# Reshaping a nanobody against NifX

A tryptophan on a helix is the most distinctive residue of this site on NifX, a bacterial nitrogen fixation protein. The rest of the site mixes helices, strands and loops, with both hydrophobic and acidic side chains. The binder is a 124-residue nanobody, numbered sequentially rather than by an antibody scheme.

Target sequence: MRVGFATTDNILINDHFGWAKNFAIYEINFDGFNFLENRCFEEDDEEEEFNKIDKKIDALKDLKIIFVGNIGGVAAARVVKSGIHPIRSKPGDTIEGVMESLKAVLSKNPPPWLKKIIIKENAAAGRSV

Starting nanobody: QVQLQESGGGLVQAGGSLRLSCATSTHLSDILIAAWFRQAPGKEREFVAVLLIKSGRTDYANSVKNRFTISRDNAKNTVYLQMNSLKPEDTAVYYCAAIGRESLGNLGGNLYNWGQGTQVTVSS

Predicted structure:
């Protein structure tokens, strides 16, 4: 599955969903986490905040989880409606720390929402549970 | 769990320098991430600096960038914060923090183990 991190430096999860110009994209597989790309967003002077939110969501629709430094309630609701699970990281949280924690959670006792994602991903790929 | 003990805090004049030390209970190779945070009176704890132990990569809060440097000494199992060009707004309790390999397992929770803090006071 693919996950994204709102980041200005590819170290910290330090950017607000609405204003983030960059998401670092990783893929989770049996070998661990692999960096795929930085997905960049242009500065856009559009006045409608909802158009900016929806445009960013459309560009991130292949992701199952996004980690952000912050996200507004309206944006979070629209992200969830699109099938993406948003997680608000704390100040000083790093991509490396979160990736290692996600790996540990997946191997041990994932929460129900994450179990749903894994089951859905396996069904789409034609893999048995 | 890794235990952390800060030292080197004190009173310093504006424009001065101070070096904080963080002794770790384990070898630094057992630590994934070391960081410094600070908390001024009546404010929330804020991020200051981070060091990814394996790669040596570092990052800083914008308010301290180019003035503060995080580093380590593997032989002494110690993480440092060099603070230069200190300002009165740098006055806070400074906390060392670390993520050890044994601390993993929480997605959105605090992963850091925390020291008890050391006071830094910058006079004008």

All structures are computed, and each change in binding reflects how a prediction rates the interface, with nothing measured. Each step makes its replacements on the baseline, the best design up to that point.

## Step 1: R to M at position 57, L to Y at position 107

The binder's R57, in CDR2, rests against target I11, while L107, in CDR3, meets target L102, V105 and W113. In the prediction, this pair comes out far behind the baseline and is dropped. No reliable pose emerges, so neither replacement can be singled out.

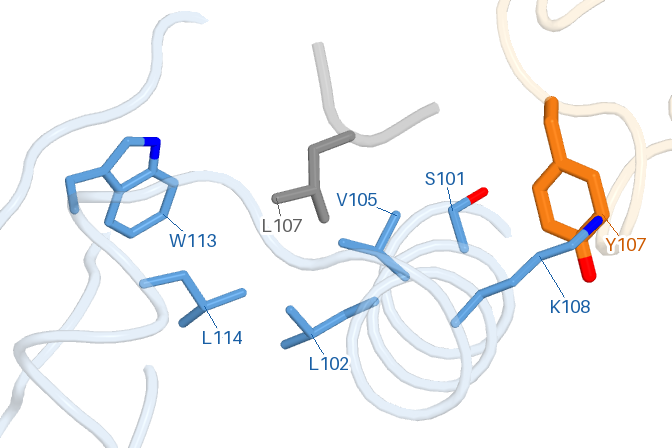
L to Y at position 107, overlaid on the baseline pose near L102, V105 and W113, with the old side chain gray, the new one orange and target residues blue. Each close-up shows one of several predicted models, with close polar atoms joined by dashes; only those that persist from model to model count as bonds in the text.

## Step 2: L to E at position 52, L to F at position 104

L52 in CDR2 covers target I11 and T94, and L104 in CDR3 leans on target E100. According to the prediction, the binder becomes far worse at holding NifX, and the baseline stays. The pose is uncertain. A charge beside I11 could be costly, as could the bulkier ring at 104.

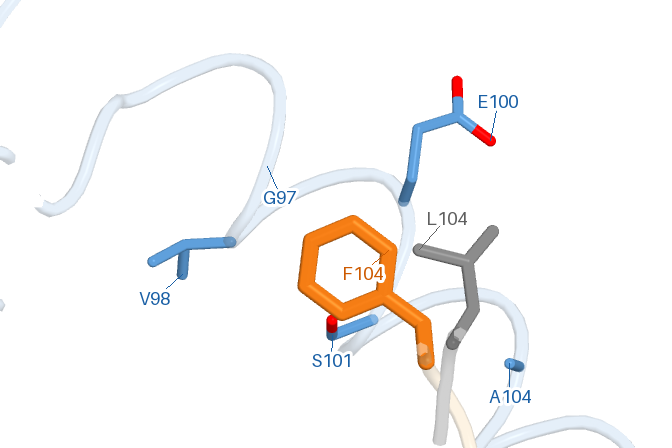
L to F at position 104, overlaid on the baseline pose near target E100, S101 and A104.

## Step 3: V to I at position 50, D to S at position 59

In CDR2, V50 touches target L12, and D59 touches target I11 and L12 while sitting against the like-charged D9. Predicted binding moves neither up nor down appreciably, so the baseline stays.

S59 hydrogen-bonds to D9 and keeps I11 and L12, while I50 shifts to target G92 and T94. Elsewhere, binder F47 loses target P91 and L52 loses T94. Those losses may cancel the benefit of removing a repulsion.

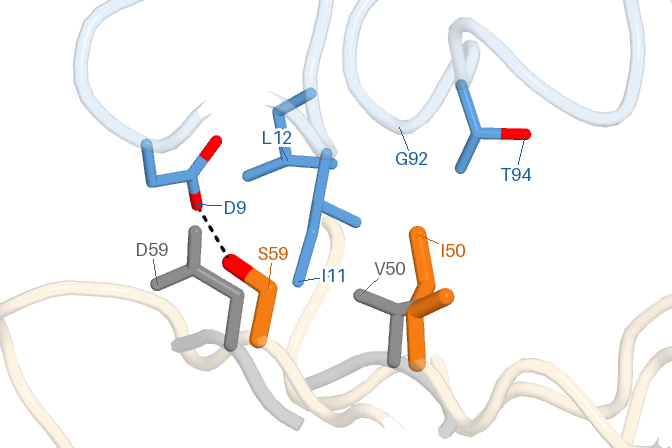
V to I at position 50 and D to S at position 59, with target D9, I11, L12, G92 and T94.

## Step 4: L to I at position 32

L32 in CDR1 lies against the target's helical E100. The replacement compromises predicted affinity and is set aside. Isoleucine branches closer to the backbone, which might fit poorly among the present neighbours, but there is no dependable pose to confirm this.

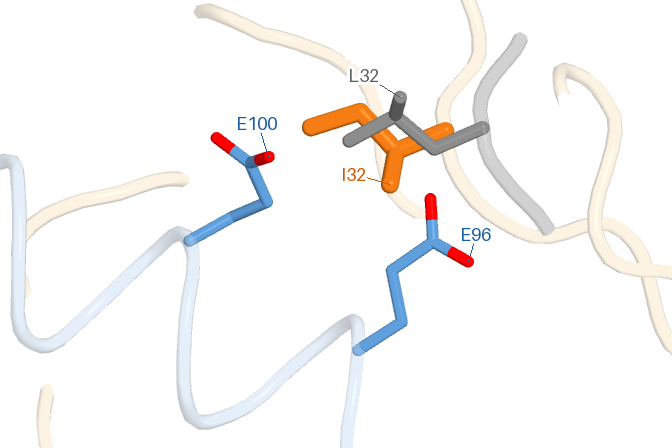
L to I at position 32, with target E96 and E100.

## Step 5: Y to T at position 112

Y112 in CDR3 hydrogen-bonds to the backbone of target G92. The replacement is predicted to reduce affinity sharply and is dropped. The complex cannot be placed with confidence. Threonine also has a hydroxyl, but is probably too short to deliver it to the same spot.

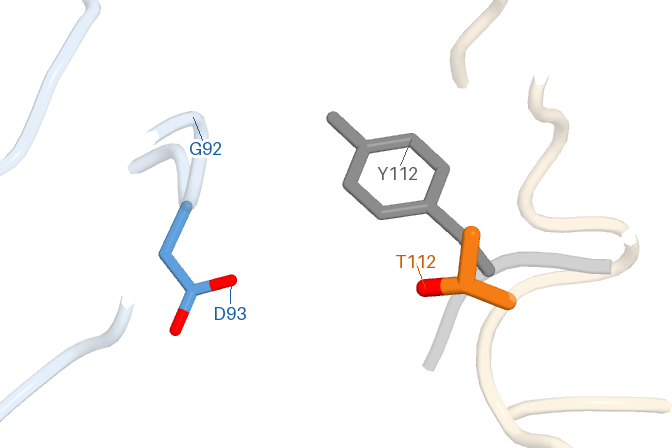
Y to T at position 112, overlaid on the baseline pose near target G92 and D93.

## Step 6: L to Y at position 32

The baseline still has L32 against target E100. With tyrosine there, the modelled hold loosens, and leucine stays.

Y32 keeps E100. Binder I33 gains target E96 and L107 gains target S101, but F47 loses P91 and L107 loses V105. The ring may nudge the whole nanobody, at the expense of distant hydrophobic contacts.

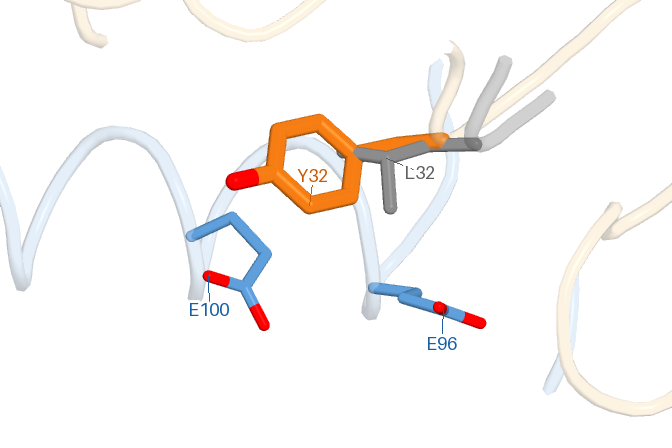
L to Y at position 32, with target E96 and E100.

## Step 7: V to N at position 50, L to H at position 52

V50 and L52 together cover target L12, I11 and T94. The variant is expected to fall far behind the baseline and is discarded. It yields no trustworthy pose. Both new side chains are more polar, and probably make poor partners for the hydrocarbon of I11 and L12.

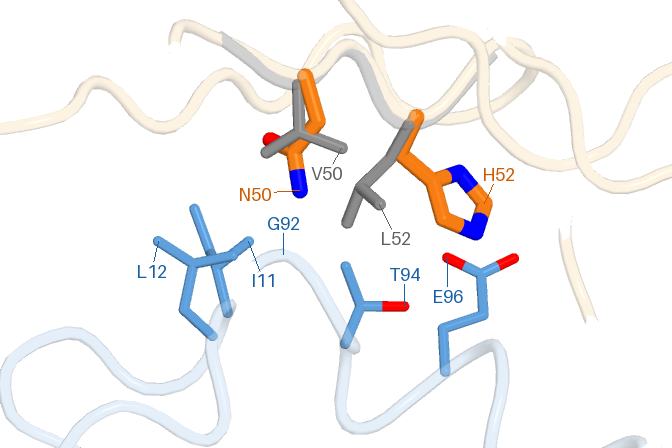
V to N at position 50 and L to H at position 52, overlaid on the baseline pose near target I11, L12 and T94.

## Step 8: R to Y at position 57

R57, which rests on target I11, is now replaced alone. The prediction makes the binder much worse at holding the target, so arginine stays.

No convincing pose forms. Arginine offers a flexible stem for I11 and a positive tip near acidic D9. Losing that combination could explain this result and part of step 1, since methionine also lacks the charge.

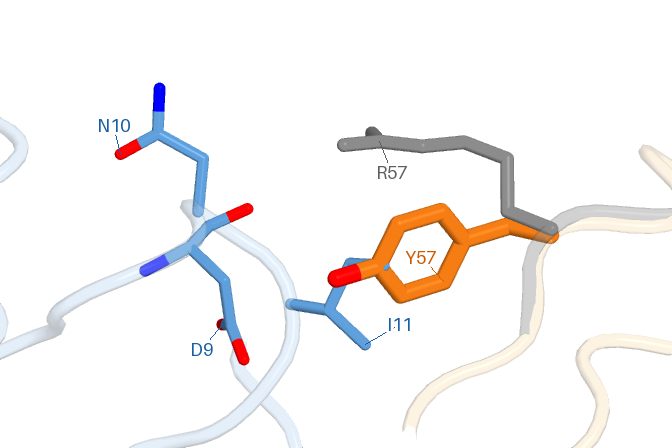
R to Y at position 57, overlaid on the baseline pose near target D9, N10 and I11.

## Step 9: I to V at position 33

I33 in CDR1 sits against target T94. Predicted binding moves upward, and the V33 design becomes the baseline.

Valine only grazes T94, while L107 picks up target S101. Removing one carbon may let the nanobody settle more comfortably, although the contacts explain the gain only weakly.

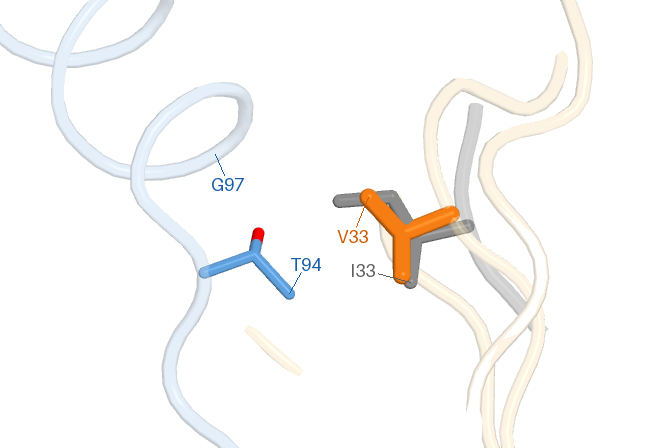
I to V at position 33, with target T94 and G97.

## Step 10: V to L at position 50, L to R at position 52

In this baseline, V50 meets target L12 and L52 meets target I11. The pair severely compromises predicted affinity and is dropped. The pose is unresolved. Arginine puts a charge beside I11, as glutamate does in step 2, though the larger leucine at 50 may contribute.

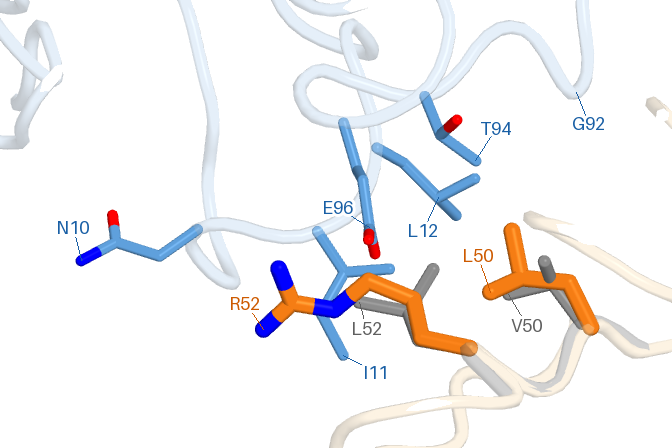
V to L at position 50 and L to R at position 52, overlaid on the baseline pose near target I11 and L12.

## Step 11: L to I at position 32, I to T at position 99

L32 touches target E100, and I99 in CDR3 brushes target T94 and G97. The prediction classes this pair as affinity-enhancing, and both replacements join the baseline.

I32 spans target E96 and E100, T99 makes no lasting target contact, and D59 regains I11. Isoleucine at 32 fares worse in step 4, so either it needs the smaller residues at 33 or 99, or T99 supplies the gain.

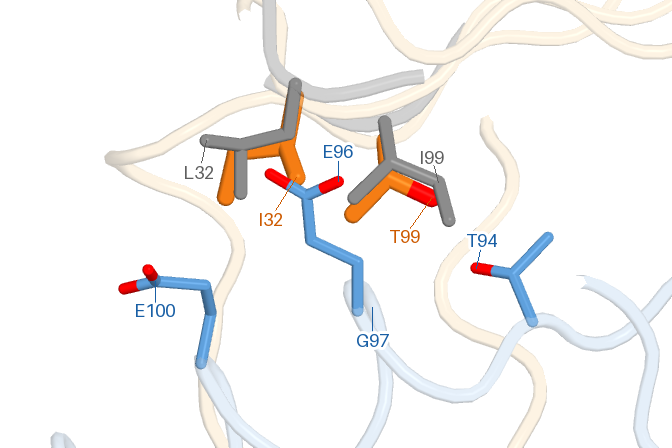
L to I at position 32 and I to T at position 99, with target T94, E96, G97 and E100.

## Step 12: V to Y at position 50, D to Y at position 59

V50 touches target L12, and D59 lies against target D9, I11 and L12. With two tyrosines, the modelled hold loosens drastically, and the baseline stays. No credible pose remains. The rings may overcrowd this patch, outweighing any relief from the like charges.

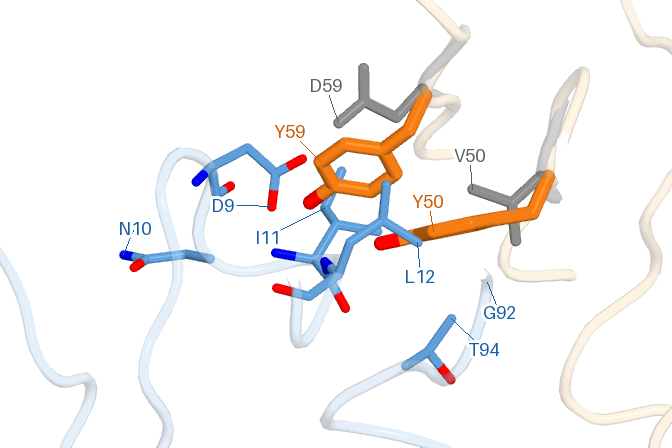
V to Y at position 50 and D to Y at position 59, overlaid on the baseline pose near target D9, I11 and L12.

## Step 13: V to A at position 33, G to S at position 100

V33 rests on target T94 in the current baseline, while the binder's G100, in CDR3, has no consistent target contact. This variant is predicted to come out ahead, and both replacements are carried forward.

A33 only skims T94, and S100 makes no stable contact. Binder L111 gains target G97, while D59 loses I11 and L12. Less bulk at 33 would fit step 9, but serine could also steady CDR3, and the two effects cannot be separated.

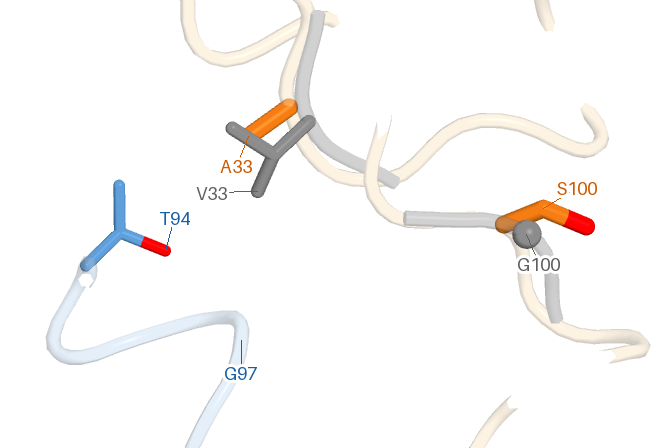
V to A at position 33 and G to S at position 100, with target T94 and G97.

## Step 14: V to Q at position 50, Y to F at position 112

V50 touches target L12, and Y112 both lies against target G92 and hydrogen-bonds to its backbone. According to the prediction, the binder holds NifX far less well, and the pair is dropped.

The pose is again uncertain. Phenylalanine lacks the hydroxyl, a loss that would fit step 5, but polar glutamine beside L12 could be equally responsible.

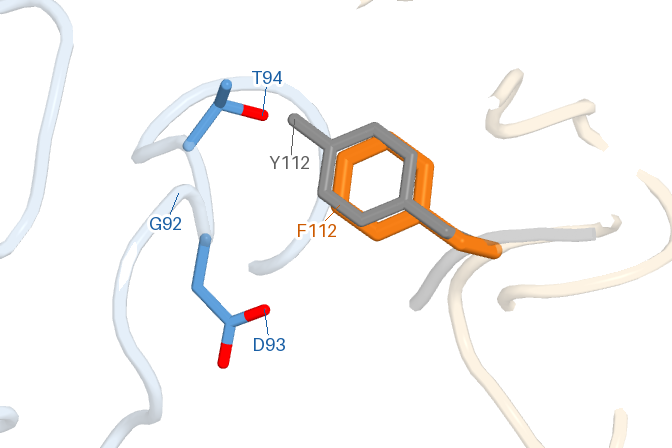
Y to F at position 112, overlaid on the baseline pose near target G92, D93 and T94.

## Step 15: L to F at position 107

L107 now contacts target S101, L102 and W113. Predicted binding stays about level, so leucine is retained.

F107 keeps those partners and reaches target F67, I87 and V105. Binder N110 gains a hydrogen bond to target K90, while L104 loses target A104. The hydrophobic pocket appears to have room for a ring, but the contacts do not explain why filling it brings no benefit.

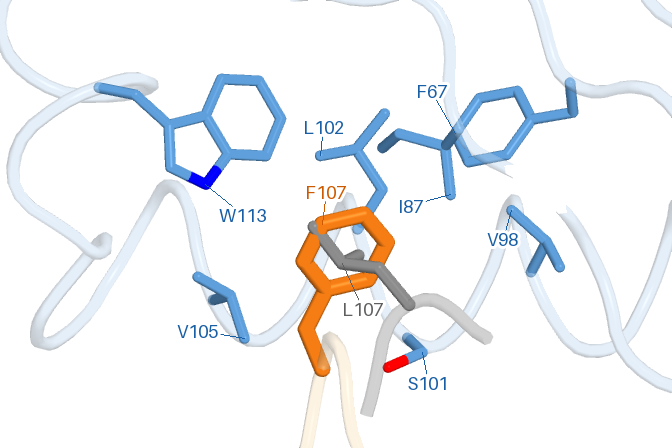
L to F at position 107, with target F67, I87, L102, V105 and W113.

## Step 16: I to L at position 32, T to I at position 99

These replacements restore the starting residues where I32 spans target E96 and E100 and T99 grazes target G97. The reversal compromises predicted affinity, and the baseline stands.

L32 keeps only E100, and I99 brushes T94. The backbone of binder G105 gains a hydrogen bond to target S101, while L104 loses A104. The result supports I32 and T99 as a pair, without dividing the credit.

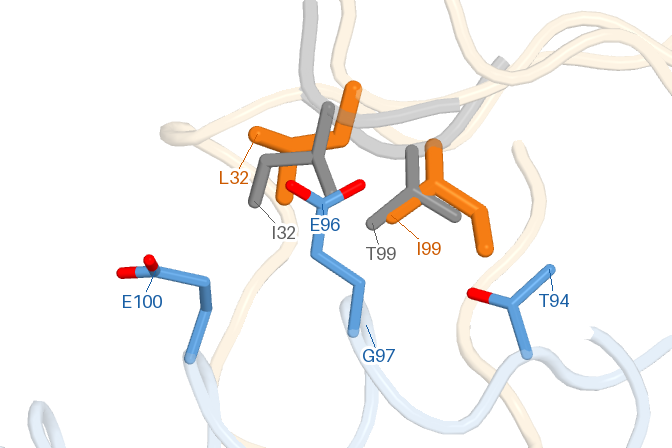
I to L at position 32 and T to I at position 99, with target T94, E96, G97 and E100.

## The resulting design

The best design comes from step 13 and carries I32, A33, T99 and S100. Its predicted binding is far better than that of the start, with a confidently modelled interface.

Final nanobody: QVQLQESGGGLVQAGGSLRLSCATSTHLSDIIAAAWFRQAPGKEREFVAVLLIKSGRTDYANSVKNRFTISRDNAKNTVYLQMNSLKPEDTAVYYCAATSRESLGNLGGNLYNWGQGTQVTVSS

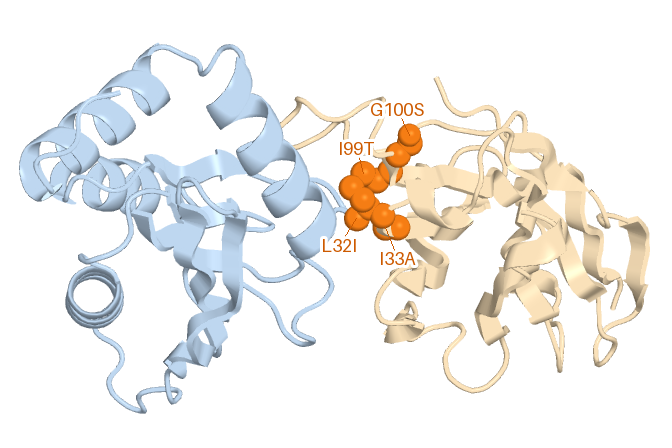
The final complex, with the target pale blue, the binder pale orange and side chains that differ from the start as orange spheres.

## What NifX wants from a binder

Along the target loop from D9 to L12, the predictions favor compact hydrophobic residues at binder positions 50 and 52. Every variant with a polar, charged or aromatic residue there fares far worse, though each carries a second replacement. They also favor R57, which in the final model touches I11 and hydrogen-bonds to the D9 backbone. Serine at 59 and isoleucine at 50 are tolerated together.

At target P91 and G92, the modelled interface relies on framework F37 and F47 and on Y112, whose long reach and hydroxyl appear worth keeping. Along the target helix, binder I32 meets E96 and E100, R101 forms a salt bridge with E100, and L104 and L111 add hydrophobic packing, although R101 and L111 are never varied. The pocket by target W113 accepts leucine or phenylalanine at 107.

Near target T94 and G97, the predictions favor less bulk: a small residue at 33, with I32 and T99 together and S100 accompanying A33. They argue against tyrosine at 32 or 57, shortening Y112, and assuming that more contacts mean a better design.